Side-chain requirements of a nanobody against the putative HNH nuclease YajD

The target is YajD, a putative HNH nuclease from Bacilli, and the sequence studied may represent one domain of the protein. The binder is a 125-residue nanobody, numbered sequentially along its chain rather than by an antibody convention.

Target sequence: MPMMKICKCGKIIPIDKRRCSYCDKENPEKYNNKIRHERYDKLRRNKQSKSFYNSKAWRMTRVSALSRDNYLCVHCLLDGHILPAEEVDHIIPIKVDWGKRLSLDNLQSLCFKCHRVKTRADKLKYKELQV

Starting nanobody: QVQLVESGGGSVQAGGSLRLSCAASGQISPNYVFGWFRQAPGKEREGVAALFPKDGAAYYADSVKGRFTVSLDNAKNTVYLQMNSLKPEDTALYYCAAFNWSPGGGKYKIKYQYWGQGTQVTVSA

Structure prediction before any mutation:
């Protein structure tokens, strides 16, 4: 069983991996035509968010949040289960409150499943606020 | 090895406050995570709050955010749950828990779970 480590972007990955899937985009031929269209659109739509998530400040803050949370998923913990975190989630999404993007008290460490559940809930909750 | 004893439960009218205490005895390490859980009759046990002693970080179930506060007194080895603005739906048996995990073999896993006996909280309308 491989141990876990932190990618240079701050994401938790198995120790037998060099980088997370986000950082491991070094196979351009397999993505060429489809990725050109999607990448252009993503870069345009995600410019502010990508700049933030690639920042050194975010990477350092993300590691701080994981360390604070003992690398545990806090939602699983509230369910009475001890599972490792894979993501650091903004409790209030950055699109809702940009000023809290680096605030440790607005961050929580989550496993992949809990992060997806929380992301879906946010889309319902804050879509109403964006009317 | 670790004994958890809850106290501070009781009956209170809606809108009132109670403070629960969870005194821990025995060997406590910085790797412990403390939790408060509750179980109402006919319902599954649910998490209320969690506290990471290292940095004092606290997490709350959505149903209690803004009303409940978890804290730790390191000198007394006691975890508190301050419950304000209590509602009848907060009526439950409240348990303190401590979870210790080990990074053995480069992977964490639960080594120990310790649970208190529970203390009853009853909130009347």
């Amino acid at each position: 069983m491989p141990m876990m480590k932190i990618c240079k972007c701050g994401k938790i990955i198995p120790i037998d991996k060099r980088r997370c899937s986000y950082c491991d985009k070094e196979n351009p031929e397999k993505y060429n035509n489809k990725i050109r269209h999607e990448r252009y659109d993503k870069l345009r739509r995600n410019k502010q968010s990508k700049s933030f998530y690639n920042s050194k400040a975010w990477r350092m803050t993300r590691v701080s949040a994981l360390s604070r949370d003992n690398y545990l998923c806090v939602h699983c913990l509230l369910d009475g289960h001890i599972l490792p975190a894979e993501e650091v989630d903004h409790i209030i999404p950055i699109k809702v409150d940009w000023g809290k993007r680096l605030s440790l008290d607005n961050l929580q460490s989550l496993c992949f499943k809990c992060h997806r559940v929380k992301t879906r809930a946010d889309k319902l909750k804050y879509k109403e606020l964006q009317v | 090895q670790v004994q958890l004893v809850e106290s501070g439960g009781g009956s209170v009218q809606a809108g009132g406050s109670l403070r629960l205490s969870c005194a821990a005895s025995g060997q406590i390490s910085p790797n412990y995570v403390f939790g408060w859980f509750r179980q109402a009759p006919g319902k599954e046990r649910e998490g209320v709050a969690a506290l990471f002693p290292k940095d004092g970080a606290a997490y709350y179930a959505d149903s209690v955010k803004g009303r409940f506060t978890v804290s730790l007194d390191n000198a007394k080895n006691t975890v508190y749950l301050q419950m304000n603005s209590l509602k009848p739906e907060d009526t439950a048996l409240y348990y303190c828990a401590a979870f210790n995990w080990s990074p053995g073999g480069g992977k964490y896993k639960i080594k120990y779970q310790y649970w208190g006996q529970g203390t009853q909280v009853t909130v009347s309308a």

The site on YajD runs from Ser67 to Pro84, across helices and loops. A polar stretch, Arg68, Asp69 and Asn70, precedes a largely nonpolar surface formed by Leu72, Val74, Leu77, Gly80 and Ile82. Initially, the nanobody's CDR2 covers the polar stretch, its Val33, Ala50, Phe52 and Phe99 gather around target Leu77, and CDR3 extends to target Pro84.

Nothing here was measured: all structures and all effects on binding are model predictions. Each mutant is built from, and compared with, the best design so far, called the incumbent. Swaps always refer to nanobody residues.

1. Swapping Lys107 to Gln in CDR3 is expected to enhance affinity, and the mutant becomes the incumbent. Neither side chain touches the target consistently. Elsewhere, binder Tyr112 gains a hydrogen bond to the backbone of target Leu77 and rests against Gly80, while binder Ile110 leaves Ile82 and Tyr59 stops packing on Asp69. The benefit is presumably indirect, perhaps a resettling of the loop.

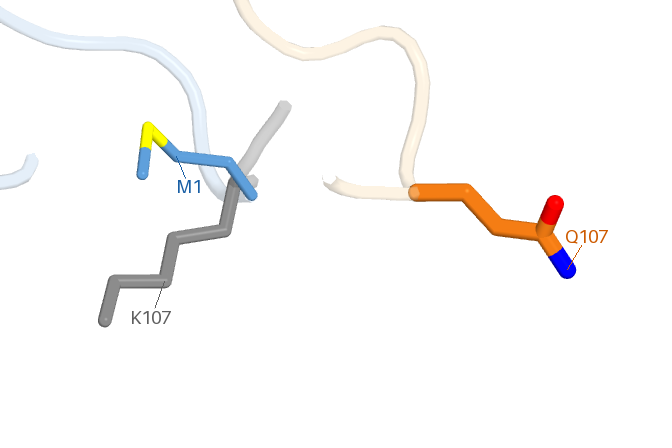
Lys107 to Gln near target Met1, with the old side chain in gray, the new one in orange and the target's residues in blue. Each close-up shows one of several predicted models, with close polar atoms joined by dashes; the discussion ignores those that don't recur across predictions.

2. With Phe52 to Asn, Pro103 to Gln and Lys109 to Leu, computed binding goes down sharply, and the incumbent stands. The mutant has no reliable placement on the target. The two CDR3 residues only grazed YajD, whereas the Phe52 ring in CDR2 spanned target Asp69, Asn70, Val74 and Leu77. Replacing that broad surface with a small amide is the likeliest cause, though it is not tested alone.

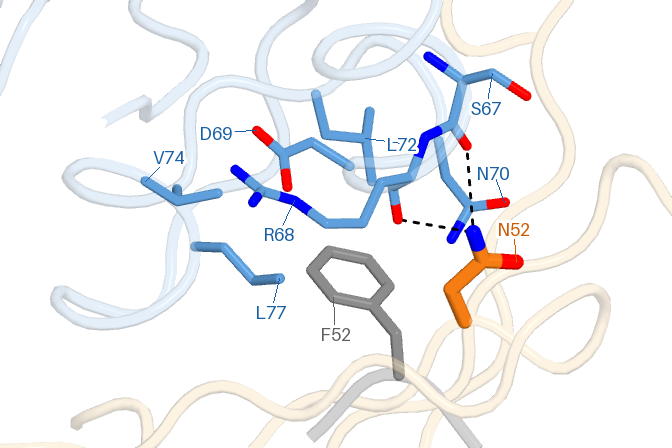
Phe52 to Asn, with target Ser67, Arg68, Asp69, Asn70, Leu72, Val74 and Leu77.

3. The mutant combining Trp101 to Leu, Pro103 to Trp and Tyr108 to Ser is predicted to bind far worse and is discarded. Trp101 had covered target Asn70, Leu72 and Ile82 and hydrogen-bonded to the Asn70 backbone, while Tyr108 lay against Pro84. Removing both rings may leave CDR3 too little to grip with, as no convincing complex emerges.

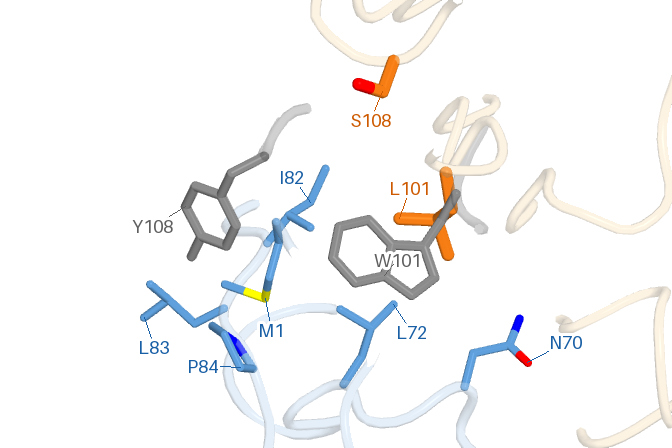
Trp101 to Leu and Tyr108 to Ser, with target Met1, Asn70, Leu72, Ile82, Leu83 and Pro84.

4. Tyr59 to Arg, Gly104 to Leu and Gly106 to Gln together make predicted affinity fall steeply, so none is kept. The model can no longer place the nanobody with confidence. Tyr59, in CDR2, had hydrogen-bonded to target Arg68 and Asp69 and packed against Val74. Arginine lacks its ring and could repel Arg68. The glycines made little or no contact, but may give CDR3 needed flexibility.

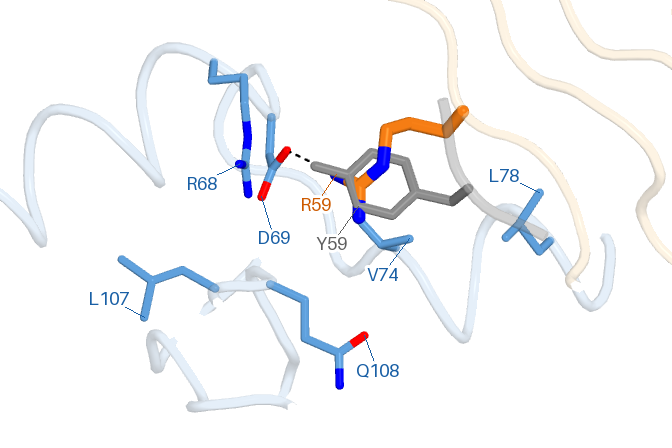
Tyr59 to Arg, with target Arg68, Asp69, Val74, Leu78, Leu107 and Gln108.

5. Carrying Lys54 to Asn, Asp55 to Asn and Pro103 to Trp, this mutant is expected to be a stronger binder and takes over as incumbent. Lys54 only brushed target Asn70, whereas Asn54 hydrogen-bonds to it. Position 55 trades packing on target Arg68 for a hydrogen bond to its backbone, and binder Phe52 shifts from Val74 to Leu72. Trp103 finds no lasting contact. Short neutral amides seem well matched to this polar stretch, although the swaps cannot be credited separately.

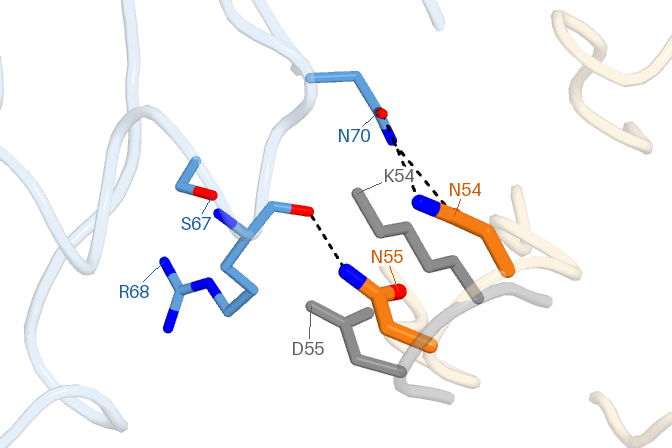
Asp55 to Asn and Lys54 to Asn, with target Ser67, Arg68 and Asn70.

6. Changing Phe99 to His, Trp101 to Leu and Tyr108 to Ser is expected to reduce affinity greatly, and the incumbent is retained. Between them, these CDR3 rings had covered target Asn70, Leu72, Ile82 and Pro84. Smaller or more polar replacements probably shield that surface poorly, and the binding mode becomes uncertain.

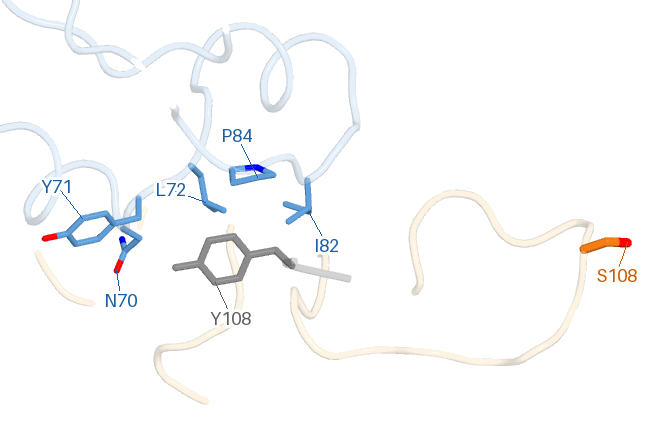
Tyr108 to Ser, with target Asn70, Tyr71, Leu72, Ile82 and Pro84.

7. When Tyr108 to Ser accompanies Lys111 to Val and Tyr112 to Asn, predicted affinity rises, giving a new incumbent. Position 108 gives up target Leu72 and Pro84, but binder Trp103 now reaches Pro84. Val111 packs against target Ile82, which the lysine did not, and binder Phe99 gains Gly80. Position 112 has no stable contact before or after. Tyr108 is thus dispensable here, which points to Trp101 to Leu, the other swap shared by mutants 3 and 6, as a suspect in both.

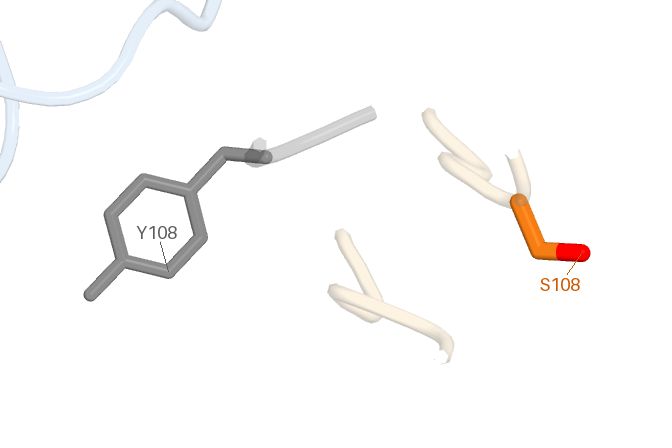
Tyr108 to Ser, with no target residue near enough to be drawn.

8. The single swap Asn54 to Arg is predicted to bind much worse and is rejected. The hydrogen bond to target Asn70 disappears, and arginine finds no steady partner. Binder Phe99 also leaves Gly80, although Tyr59 gains a hydrogen bond to Arg68. Like the earlier lysine, a long cation appears to suit this position less well than a short amide.

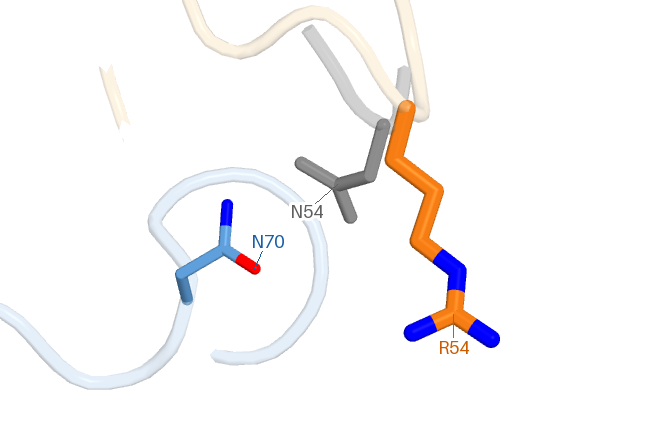
Asn54 to Arg, with target Asn70.

9. For Val33 to Arg in CDR1, computed binding drops heavily, leaving the incumbent in place. Valine sat against target Leu77, and with arginine no dependable arrangement is found. A long, charged side chain probably cannot be housed in this nonpolar contact.

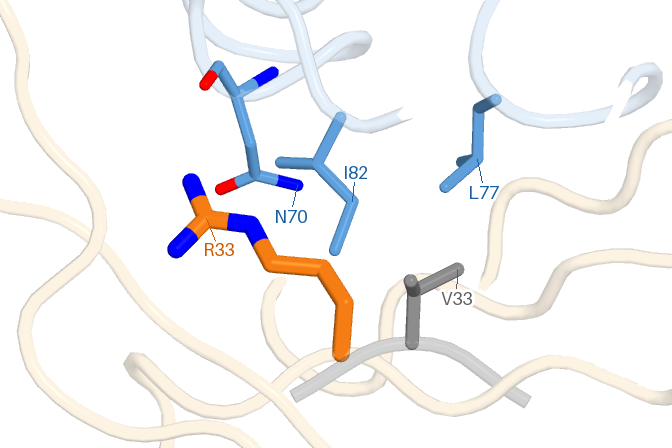
Val33 to Arg, with target Asn70, Leu77 and Ile82.

10. Tyr59 to His, Phe99 to Leu and Trp101 to Asn yield what is expected to be a far weaker binder, and the swaps are dropped. His59 keeps the hydrogen bond to target Asp69 and the contact with Val74, but no longer packs on Asp69. Leu99 and Asn101 still touch target Ile82 while losing Gly80 and Leu72, respectively. Binder Ile110 replaces Val111 against Ile82. The smaller side chains apparently preserve the docking but cover too little of the site.

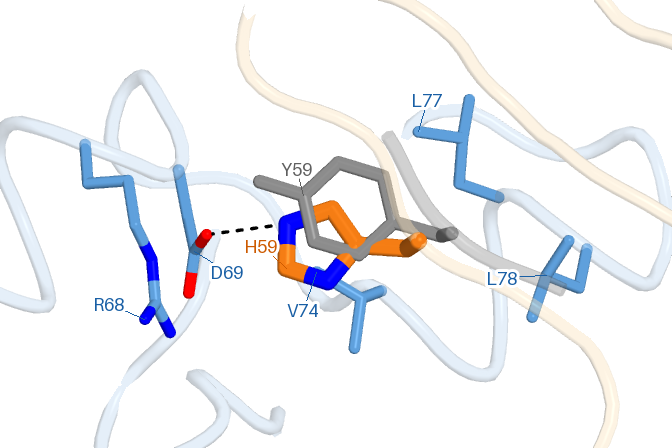
Tyr59 to His, with target Arg68, Asp69, Val74, Leu77 and Leu78.

11. After Phe52 to Gln, Tyr59 to Leu and Val111 to Ala, predicted affinity falls a long way, and the incumbent remains. No trustworthy complex is obtained. The swaps remove the CDR2 rings that covered target Asp69, Asn70, Leu72, Val74 and Leu77, including the hydroxyl able to bond with Asp69, and shorten a contact with Ile82. Any of these losses could contribute.

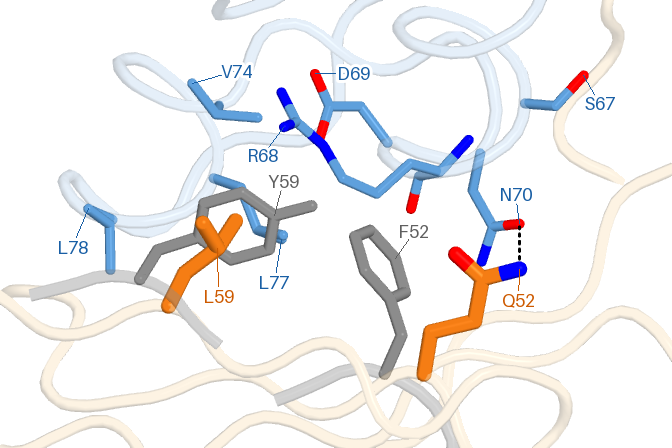
Tyr59 to Leu and Phe52 to Gln, with target Ser67 to Asn70, Val74, Leu77 and Leu78.

12. Pro30 to Ser, Phe99 to Arg and Ser102 to Arg leave computed binding about the same and are not adopted. Positions 30 and 102 make no regular contact in either form. Arg99 still packs on target Gly80 and Ile82, plausibly through its aliphatic stem, and adds a hydrogen bond to the Gly80 backbone. Gains elsewhere, at target Asn70, Tyr71 and the Ile82 backbone, may be offset as binder Ala50 leaves Leu77 and Val111 leaves Ile82.

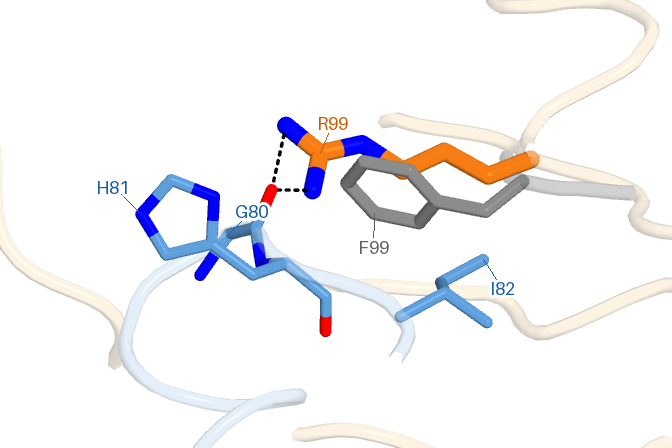
Phe99 to Arg, with target Gly80, His81 and Ile82.

13. Swapping Lys109 to Arg makes little difference to predicted affinity, so the incumbent is unchanged. Lysine skimmed target Ile82 and Leu83, and arginine hydrogen-bonds to the Ile82 backbone. A bond at the rim of the site may gain little over one to water.

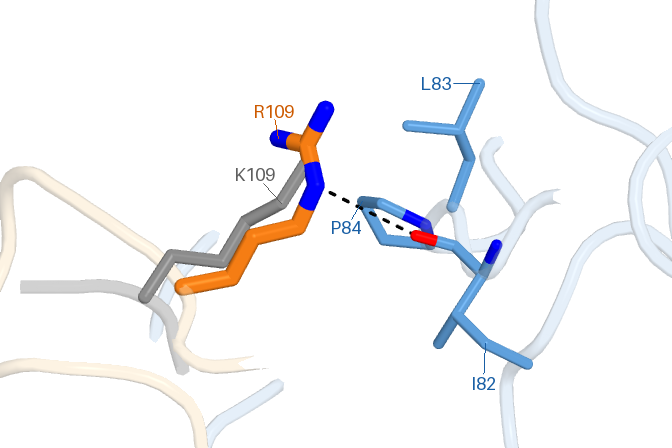
Lys109 to Arg, with target Ile82, Leu83 and Pro84.

14. With Val33 to Leu, Phe52 to Tyr and Trp103 to Phe, the nanobody is predicted to bind far worse, and the mutant is set aside. Although each swap is conservative, its position on the target is unresolved. Val33 and Phe52 both met target Leu77, so enlarging them may crowd it, while the smaller ring at 103 may cover less of Ile82 and Pro84.

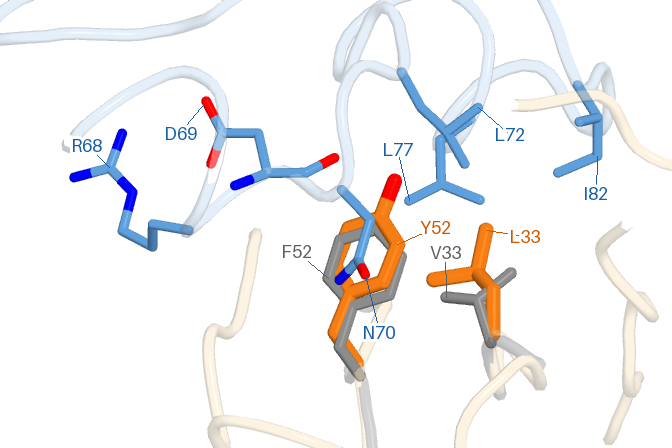
Phe52 to Tyr and Val33 to Leu, with target Arg68, Asp69, Asn70, Leu72, Leu77 and Ile82.

15. Val33 to Ile alone is expected to reduce affinity, and valine is kept. Isoleucine still packs against target Leu77, so the contacts do not explain the decline. A snug space with little room for an extra carbon would be consistent with the arginine and leucine mutants too.

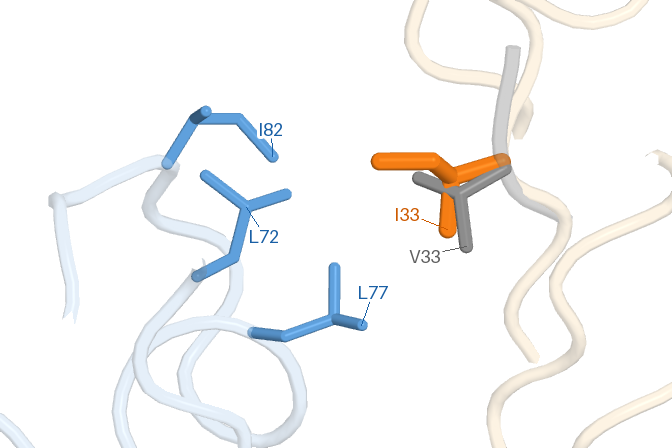
Val33 to Ile, with target Leu72, Leu77 and Ile82.

16. Under Val33 to Thr, Tyr59 to Leu and Phe99 to Gly, computed binding goes down severely, and the incumbent holds. The model settles on no clear binding mode. Threonine matches valine in size but would bring a hydroxyl to target Leu77, leucine cannot hydrogen-bond to Asp69 through its side chain, and glycine has nothing to lay over Gly80 and Ile82. Their individual effects are unknown.

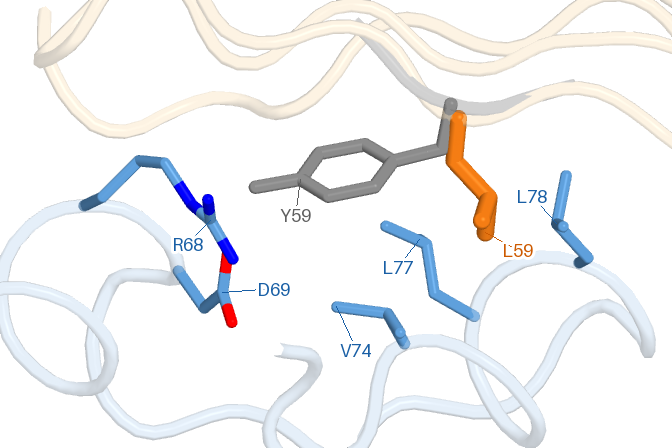
Tyr59 to Leu, with target Arg68, Asp69, Val74, Leu77 and Leu78.

The best design overall is mutant 7, which is predicted to bind far better than the starting nanobody and has a confidently modelled interface. It carries Lys54 to Asn, Asp55 to Asn, Pro103 to Trp, Lys107 to Gln, Tyr108 to Ser, Lys111 to Val and Tyr112 to Asn.

Final nanobody: QVQLVESGGGSVQAGGSLRLSCAASGQISPNYVFGWFRQAPGKEREGVAALFPNNGAAYYADSVKGRFTVSLDNAKNTVYLQMNSLKPEDTALYYCAAFNWSWGGGQSKIVNQYWGQGTQVTVSA

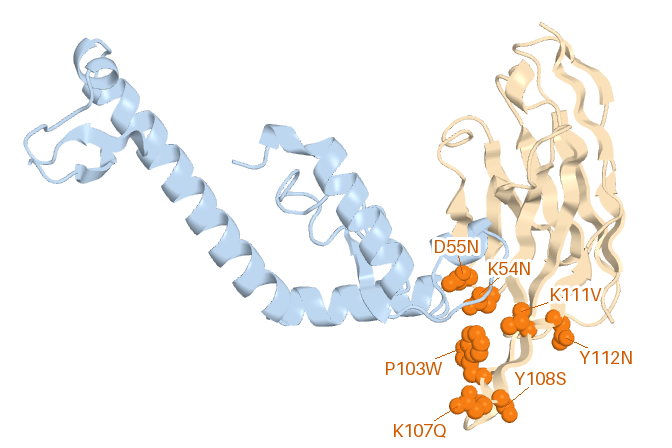
The final complex, with the target in pale blue, the binder in pale orange and side chains that differ from the start as orange spheres.

Against YajD, the predictions favor close nonpolar packing bordered by short, neutral hydrogen-bonding groups. Target Leu77 is best met by a compact valine at binder position 33, alongside Ala50 and Phe52. The polar stretch suits asparagine at 54 for target Asn70, asparagine at 55 for the Arg68 backbone, and tyrosine at 59 for Asp69 and Val74. The surface from target Leu72 to Pro84 is covered by binder Trp101, Trp103, Val111 and Phe99, the last apparently replaceable by arginine. In the framework, Phe37 rests on target Gly80 and Gly47 forms a backbone hydrogen bond with Leu78.

The clearest things to avoid are a larger residue at 33 and arginine at 54. Every mutant that replaces Phe52, Tyr59 or Trp101 is also predicted to bind much worse, though always with other swaps present. Adding hydrogen bonds to the backbone of target Gly80 or Ile82 brings no evident gain in computed binding.